# Side-chain substitutions in a minibinder against a *Microbacterium* phosphatase

The target is a phosphotyrosine protein phosphatase from *Microbacterium*.

Target sequence: MPPLHVLFVCSRNRLRSPTAEAVFRDWPGIEVASVGLKPDAEEVATPEDIAWADLILVMEPTHKRELSRRFVPQLRDTRVVVLGIPNDYGFMDADLVERLRRVVPRHLP

Starting minibinder: MPRRRRFARRRARSPASQRRRRFYRIGLQIAERFLALRRAGLFGPEYQLIRREFNAFRQEYYRRFD

All structures and outcomes here are computed predictions, not measurements.

## Round 1: p.Arg10His + p.Arg20Ala + p.Glu32Arg + p.Tyr62Glu

This variant ranks far worse than the starting design, which remains the incumbent. Originally, binder Arg10, Arg20 and Glu32 form salt bridges with target Asp49, Glu42 and Arg101, respectively, while binder Tyr62 rests against target Phe91. The variant cannot be placed reliably on the target. Disrupted charge pairing is a plausible cause, but no single substitution can be blamed.

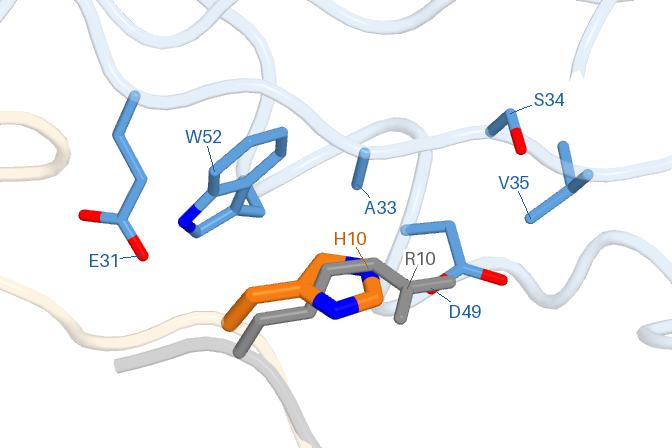
The p.Arg10His site near target Ala33, Asp49 and Trp52, with the old side chain gray, the new one orange and target residues blue. Each close-up shows one of several predicted models, with close polar atoms joined by dashes; the text goes by what most predictions agree on, which may be fewer bonds.

## Round 2: p.Arg20Met + p.Phe23Val + p.Phe34Leu

The combination ranks worse than the incumbent. Binder Met20 still touches target Glu42 but cannot form arginine's salt bridge, and binder Leu34 loses the contact with target Ala94. Position 23 only grazes target Phe91 with either side chain, so the other substitutions seem the likelier causes.

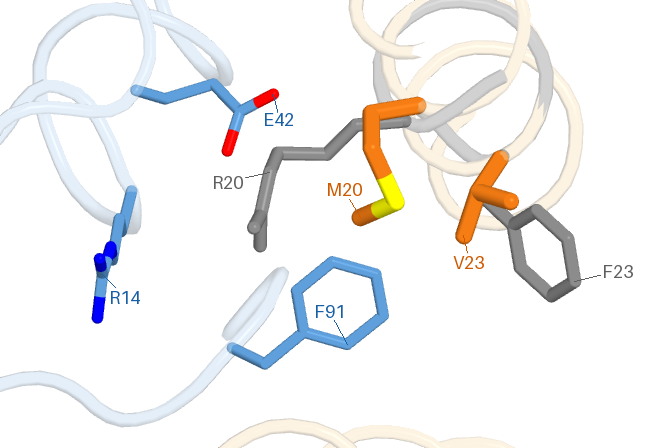
Substitutions p.Arg20Met + p.Phe23Val with target Arg14, Glu42 and Phe91.

## Round 3: p.Arg21Ser + p.Arg38Ala + p.Tyr62Lys

Together these rank far worse, and no dependable binding arrangement emerges. In the incumbent, binder Arg21 pairs with target Glu21 and hydrogen-bonds to target Asn13 and Ser34, while binder Arg38 bridges target Asp95 and Glu98. Serine and alanine lack the reach and charge for those roles, and lysine removes an aromatic partner of target Phe91. Any of these losses could contribute.

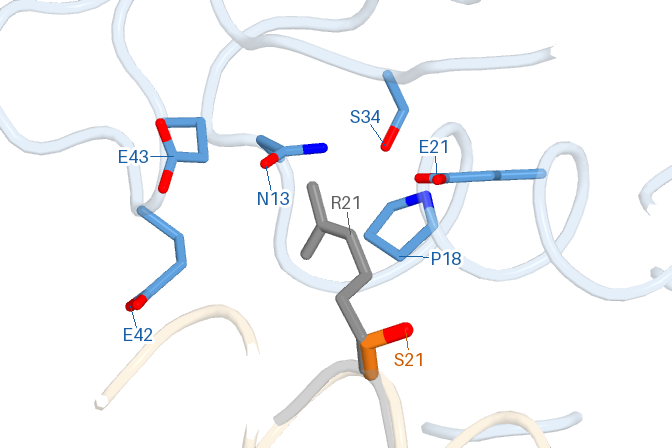
The p.Arg21Ser site among target Asn13, Glu21 and Ser34.

## Round 4: p.Arg11Lys

Lysine ranks about the same and is not adopted. Binder Arg11 forms salt bridges with target Glu43 and Asp49 and a hydrogen bond to the target's Val44 backbone, whereas Lys11 merely brushes target Thr46 and Glu48. These loop contacts apparently contribute little overall.

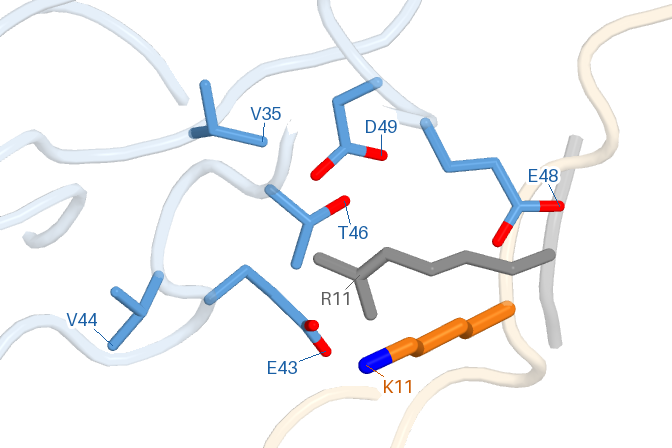
Substitution p.Arg11Lys beside target Glu43, Val44, Thr46, Glu48 and Asp49.

## Round 5: p.Phe7Tyr + p.Ala31Tyr + p.Arg38Ala + p.Phe54Leu

The design ranks far worse. Binder Tyr31 reaches target Ala94 and Val97 and hydrogen-bonds to target Glu98, but binder Leu28 and Leu35 lose contacts on that patch, suggesting that the ring crowds them out. The binder's Arg38 salt bridges disappear, as does its Phe54 contact with target Met92, while position 7 stays marginal. New contacts can thus accompany a net loss.

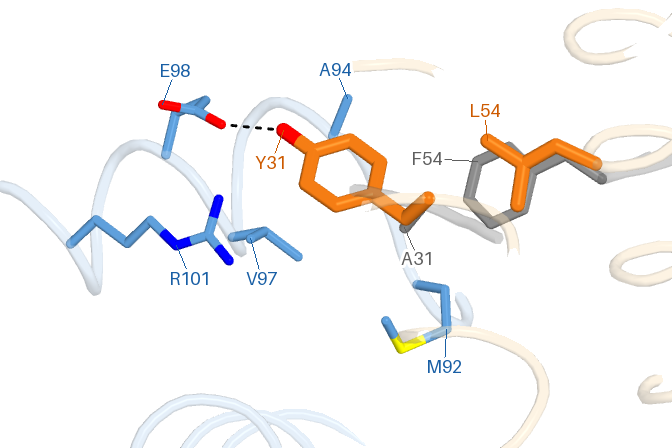
Substitutions p.Ala31Tyr + p.Phe54Leu with target Met92, Ala94, Val97 and Glu98.

## Round 6: p.Arg25Met

The ranking is essentially unchanged, and the incumbent stays. Binder Arg25 lies close to the target's own Arg25. Methionine removes this meeting of like charges and adds contact with target Ala22. The lack of benefit suggests that the repulsion is mild.

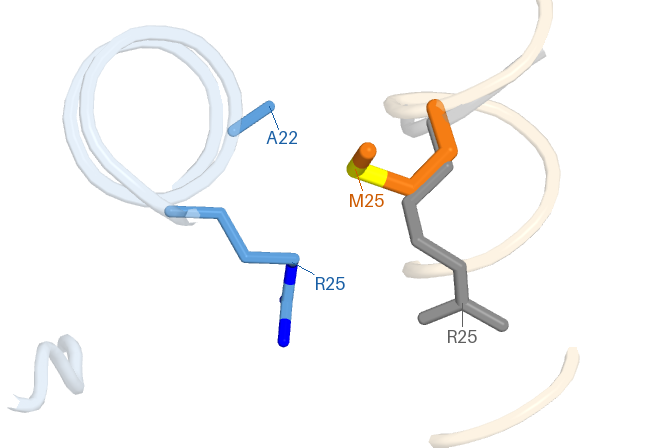
Substitution p.Arg25Met facing target Ala22 and Arg25.

## Round 7: p.Arg11Gln + p.Glu32Lys + p.Phe57Ser + p.Tyr62His

This set ranks far worse, leaving the binder's placement uncertain. Binder Lys32 reverses the charge that complemented target Arg101, and Gln11 removes a charge that faced target Glu43 and Asp49. On the binder's second helix, Phe57 and Tyr62, both partners of target Phe91, become smaller, more polar residues. The individual costs cannot be separated.

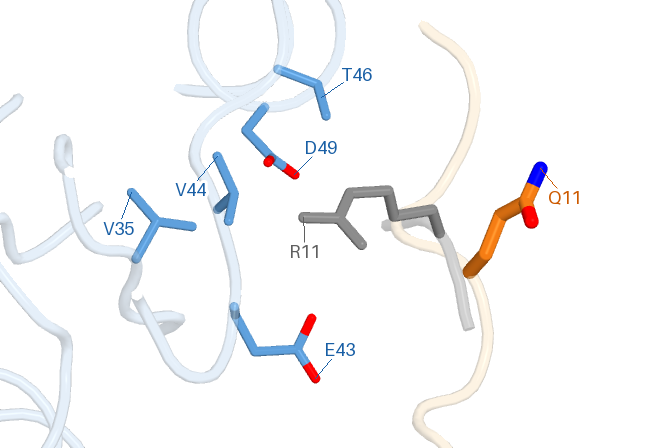
The p.Arg11Gln site with target Glu43, Val44 and Asp49.

## Round 8: p.Arg38Tyr

On its own, this substitution ranks far worse. Arg38, on the binder's first helix, forms salt bridges with target Asp95 and Glu98; with tyrosine, the complex is no longer predicted with confidence. This acidic site probably needs a long, positive side chain, which also fits both earlier sets containing Ala38.

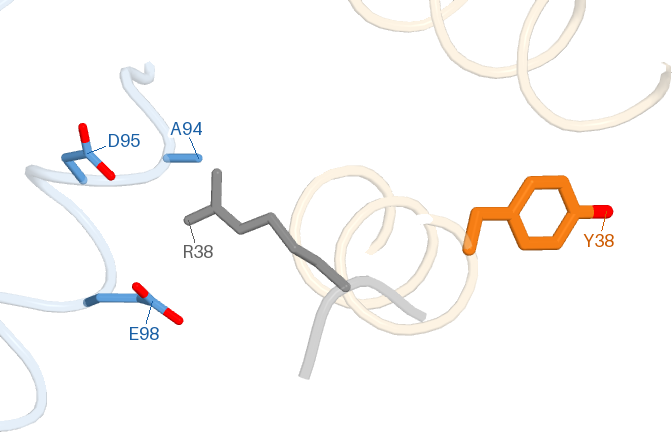
Substitution p.Arg38Tyr laid onto the earlier design's pose, with target Ala94, Asp95 and Glu98.

## Round 9: p.Arg6Glu + p.Ser17Asn + p.Arg25Lys + p.Tyr62Phe

The variant ranks about level with the incumbent and is not kept. The binder shifts: its Glu6 loses arginine's contacts, including a salt bridge to target Asp54, its Asn17 only skims target Glu43, and its Lys25 has no steady partner. Meanwhile, binder Phe62 meets target Leu15 instead of Phe91, and binder Arg20 gains a salt bridge to target Glu43. Gains may offset losses.

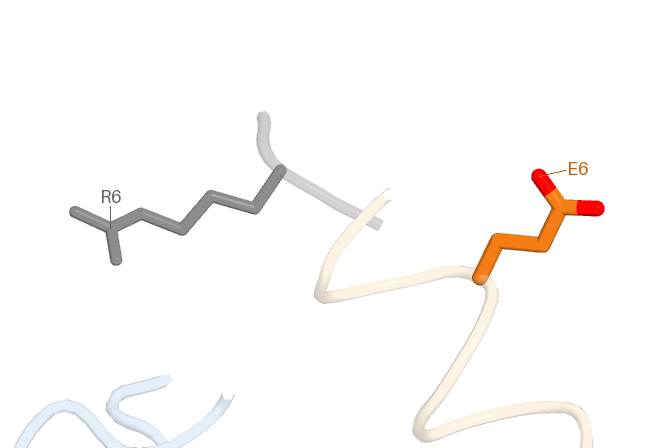
The p.Arg6Glu site, with the old binder laid onto the new pose.

## Round 10: p.Leu28Met

Methionine ranks neither better nor worse, so leucine stays. Binder Met28 keeps the contacts with target Ala22, Val23 and Met92 but loses target Val97. This nonpolar patch seems to accept either hydrophobic shape.

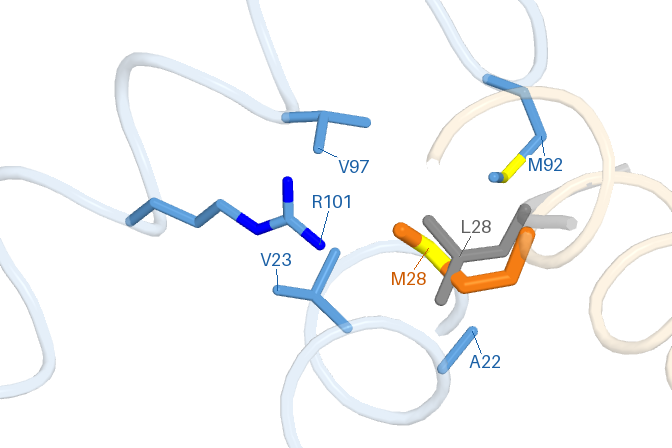
Substitution p.Leu28Met among target Ala22, Val23, Met92 and Val97.

## Round 11: p.Ser17Arg

This design ranks far better and becomes the incumbent. On the binder's first helix, Ser17 hydrogen-bonds with target Glu42 and Glu43, whereas Arg17 forms salt bridges with target Glu21 and Glu43. The binder shifts, pairing its Arg20 with target Glu43 and bringing its Phe23 against target Phe91, while its loop residues Arg10 and Arg13 lose salt bridges. The gain belongs to this substitution, though it may reflect the repositioning as well as the added charge.

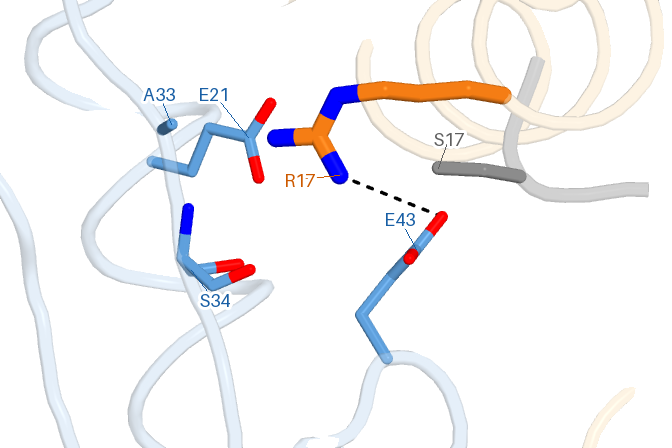
Substitution p.Ser17Arg near target Glu21 and Glu43, with the old binder laid onto the new pose.

## Round 12: p.Arg11Ala + p.Arg17Gln + p.Arg20His + p.Arg39Ala

Against the new incumbent, these rank worse. The replaced arginines take with them salt bridges to target Glu21, Glu42, Glu43, Asp49 and Glu98. Binder Gln17 and His20 still contact target Glu42, and a shift lets binder Arg10 pair with target Glu43 and Asp49. That apparently fails to compensate for so much lost positive charge.

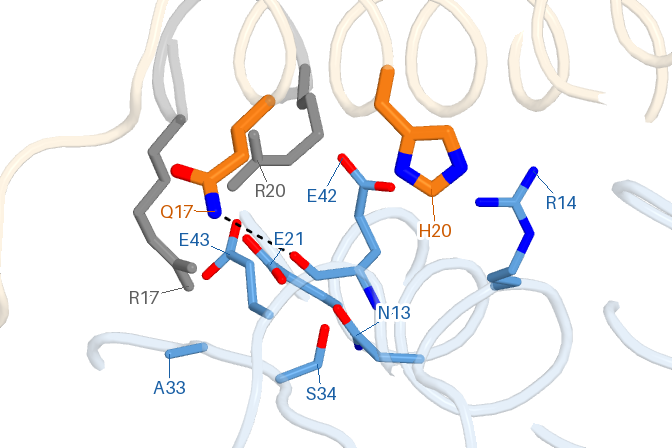
Substitutions p.Arg20His + p.Arg17Gln with target Glu21, Glu42 and Glu43.

## Round 13: p.Met1Ser + p.Arg4Pro + p.Arg6Asn + p.Ala16Arg

The result ranks better, and all four substitutions are carried forward. Binder positions 1, 4 and 6 have no steady target contact before or after, whereas Arg16 makes a salt bridge to target Glu42 that alanine cannot. The pose also moves, pairing binder Arg21 with target Glu43. Arg16 is the most visible candidate for the gain, but it is not tested alone.

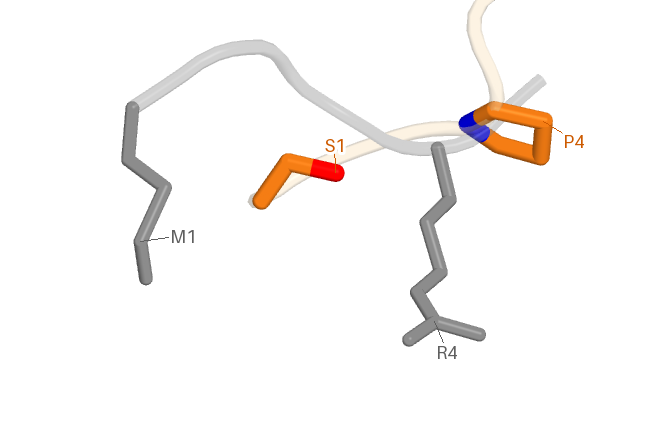
Substitutions p.Met1Ser + p.Arg4Pro, with the old binder laid onto the new pose.

## Round 14: p.Arg3Pro

Proline leaves the ranking about where it was and is not retained. Binder Arg3 makes only glancing contact with target Trp52, so there seems little to lose. Pro3 has no lasting partner, and a salt bridge gained between binder Arg11 and target Glu43 brings no evident advantage.

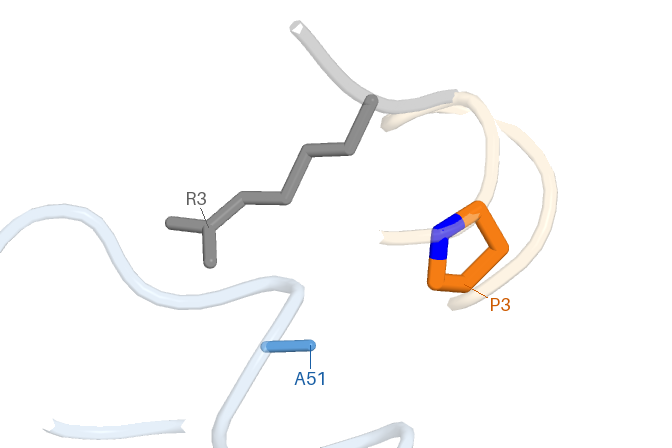
Substitution p.Arg3Pro near target Ala51, with the old binder laid onto the new pose.

## Round 15: p.Arg10Trp + p.Arg17Phe + p.Leu35Met + p.Arg58Ile

This combination ranks far worse. Binder Trp10 and Phe17 give up salt bridges to target Asp49 and Glu43 without finding steady contacts of their own. Binder Ile58 still touches target Phe91 but cannot donate arginine's hydrogen bond to its backbone, and binder Met35 keeps target Ala94 and Val97 while losing Glu98. Exchanging polar interactions for nonpolar bulk plausibly explains the decline.

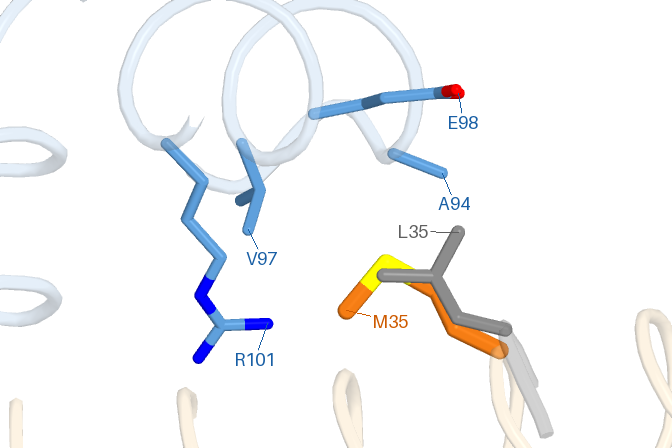
The p.Leu35Met site with target Ala94, Val97 and Glu98.

## Round 16: p.Arg9Pro + p.Phe34Tyr + p.Arg38His

With these substitutions the design ranks far worse. Binder Tyr34 preserves the contact with target Ala94, and Pro9 scarcely reaches the target. Binder His38, shorter than arginine and mostly neutral, loses target Asp95 and Glu98, while binder Arg20 also loses salt bridges. Round 8 makes position 38 the leading suspect.

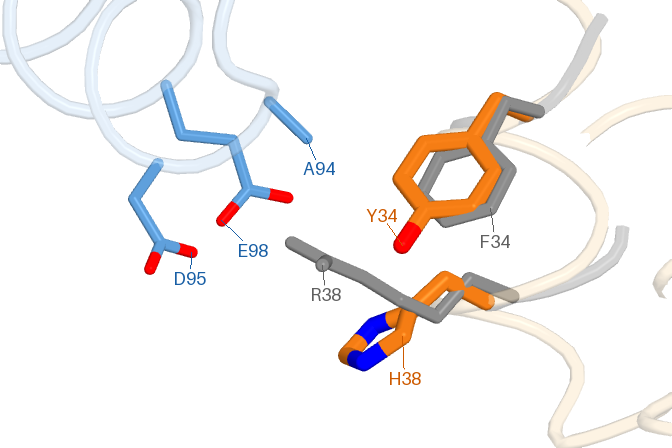
Substitutions p.Arg38His + p.Phe34Tyr beside target Ala94, Asp95 and Glu98.

## Round 17: p.Arg3Phe + p.Arg9Glu + p.Arg17Leu + p.Phe23Tyr

The variant ranks worse. Binder Leu17 lies against target Glu43 without pairing with its charge, and binder Arg21 also loses its bridge to that glutamate. Binder Phe3 gains contact with target Ala51, while the binder's Glu9 and Tyr23 remain peripheral. Leaving target Glu43 with fewer polar partners may be the cost.

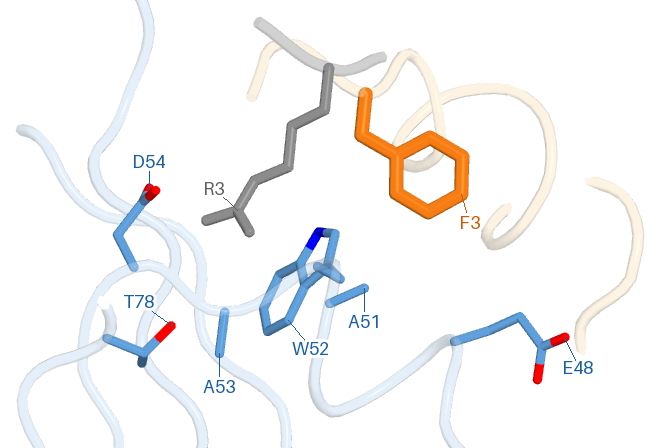
The p.Arg3Phe site near target Ala51, Trp52 and Ala53.

## Round 18: p.Phe7Leu + p.Arg17Gln + p.Asp66Leu

This set ranks better and replaces the incumbent. Binder Gln17 trades the salt bridge with target Glu43 for a hydrogen bond to target Glu42, and binder Leu66 replaces a salt bridge to target Arg14 with packing. In a shifted pose, the binder's Leu7 and Arg5 meet target Pro2, and its Asn6 engages target His5 and the Trp52 backbone. Better seating of this loop may outweigh the lost ion pairs, although no substitution is isolated.

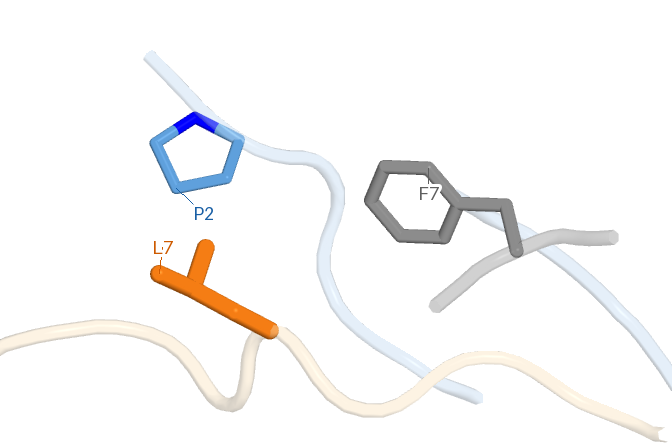
Substitution p.Phe7Leu beside target Pro2, with the old binder laid onto the new pose.

## The resulting design

The round 18 design is the best overall and ranks far better than the start, with a confidently predicted interface. It carries p.Met1Ser + p.Arg4Pro + p.Arg6Asn + p.Phe7Leu + p.Ala16Arg + p.Ser17Gln + p.Asp66Leu.

Final sequence: SPRPRNLARRRARSPRQQRRRRFYRIGLQIAERFLALRRAGLFGPEYQLIRREFNAFRQEYYRRFL

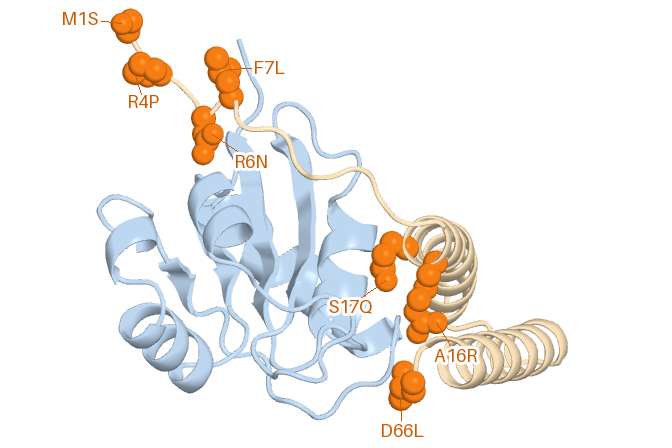
The whole final complex, with the target pale blue, the binder pale orange and side chains that differ from the start as orange spheres.

## What this target wants from a binder

The predictions favor positive charge against two acidic patches. Binder Arg38, facing target Asp95 and Glu98, is the clearest requirement: every design that replaces it ranks far worse. Target Glu21, Glu42 and Glu43 are met by binder arginines at 16, 20 and 21. Position 17 appears to suit a long polar side chain. Arginine helps on its own, while glutamine occurs in both a worse and a better combination.

Between these patches, the favored designs keep hydrophobic binder residues at 28, 34, 35 and 54, against target Val23, Met92, Ala94 and Val97. They also surround target Phe91 with binder Phe57, Tyr61 and Tyr62, together with Tyr24 and Arg58, and pair binder Glu32 with target Arg101. Support for these roles comes mostly from modelled contacts and combined substitutions.

Binder positions 3, 11, 25 and 28 tolerate the single substitutions tried. The predictions argue against replacing Arg38 and, less directly, against stripping several interface arginines, reversing the charge at 32, or introducing a hydrophobic residue at 17, a bulky ring at 31 or a charge at 62.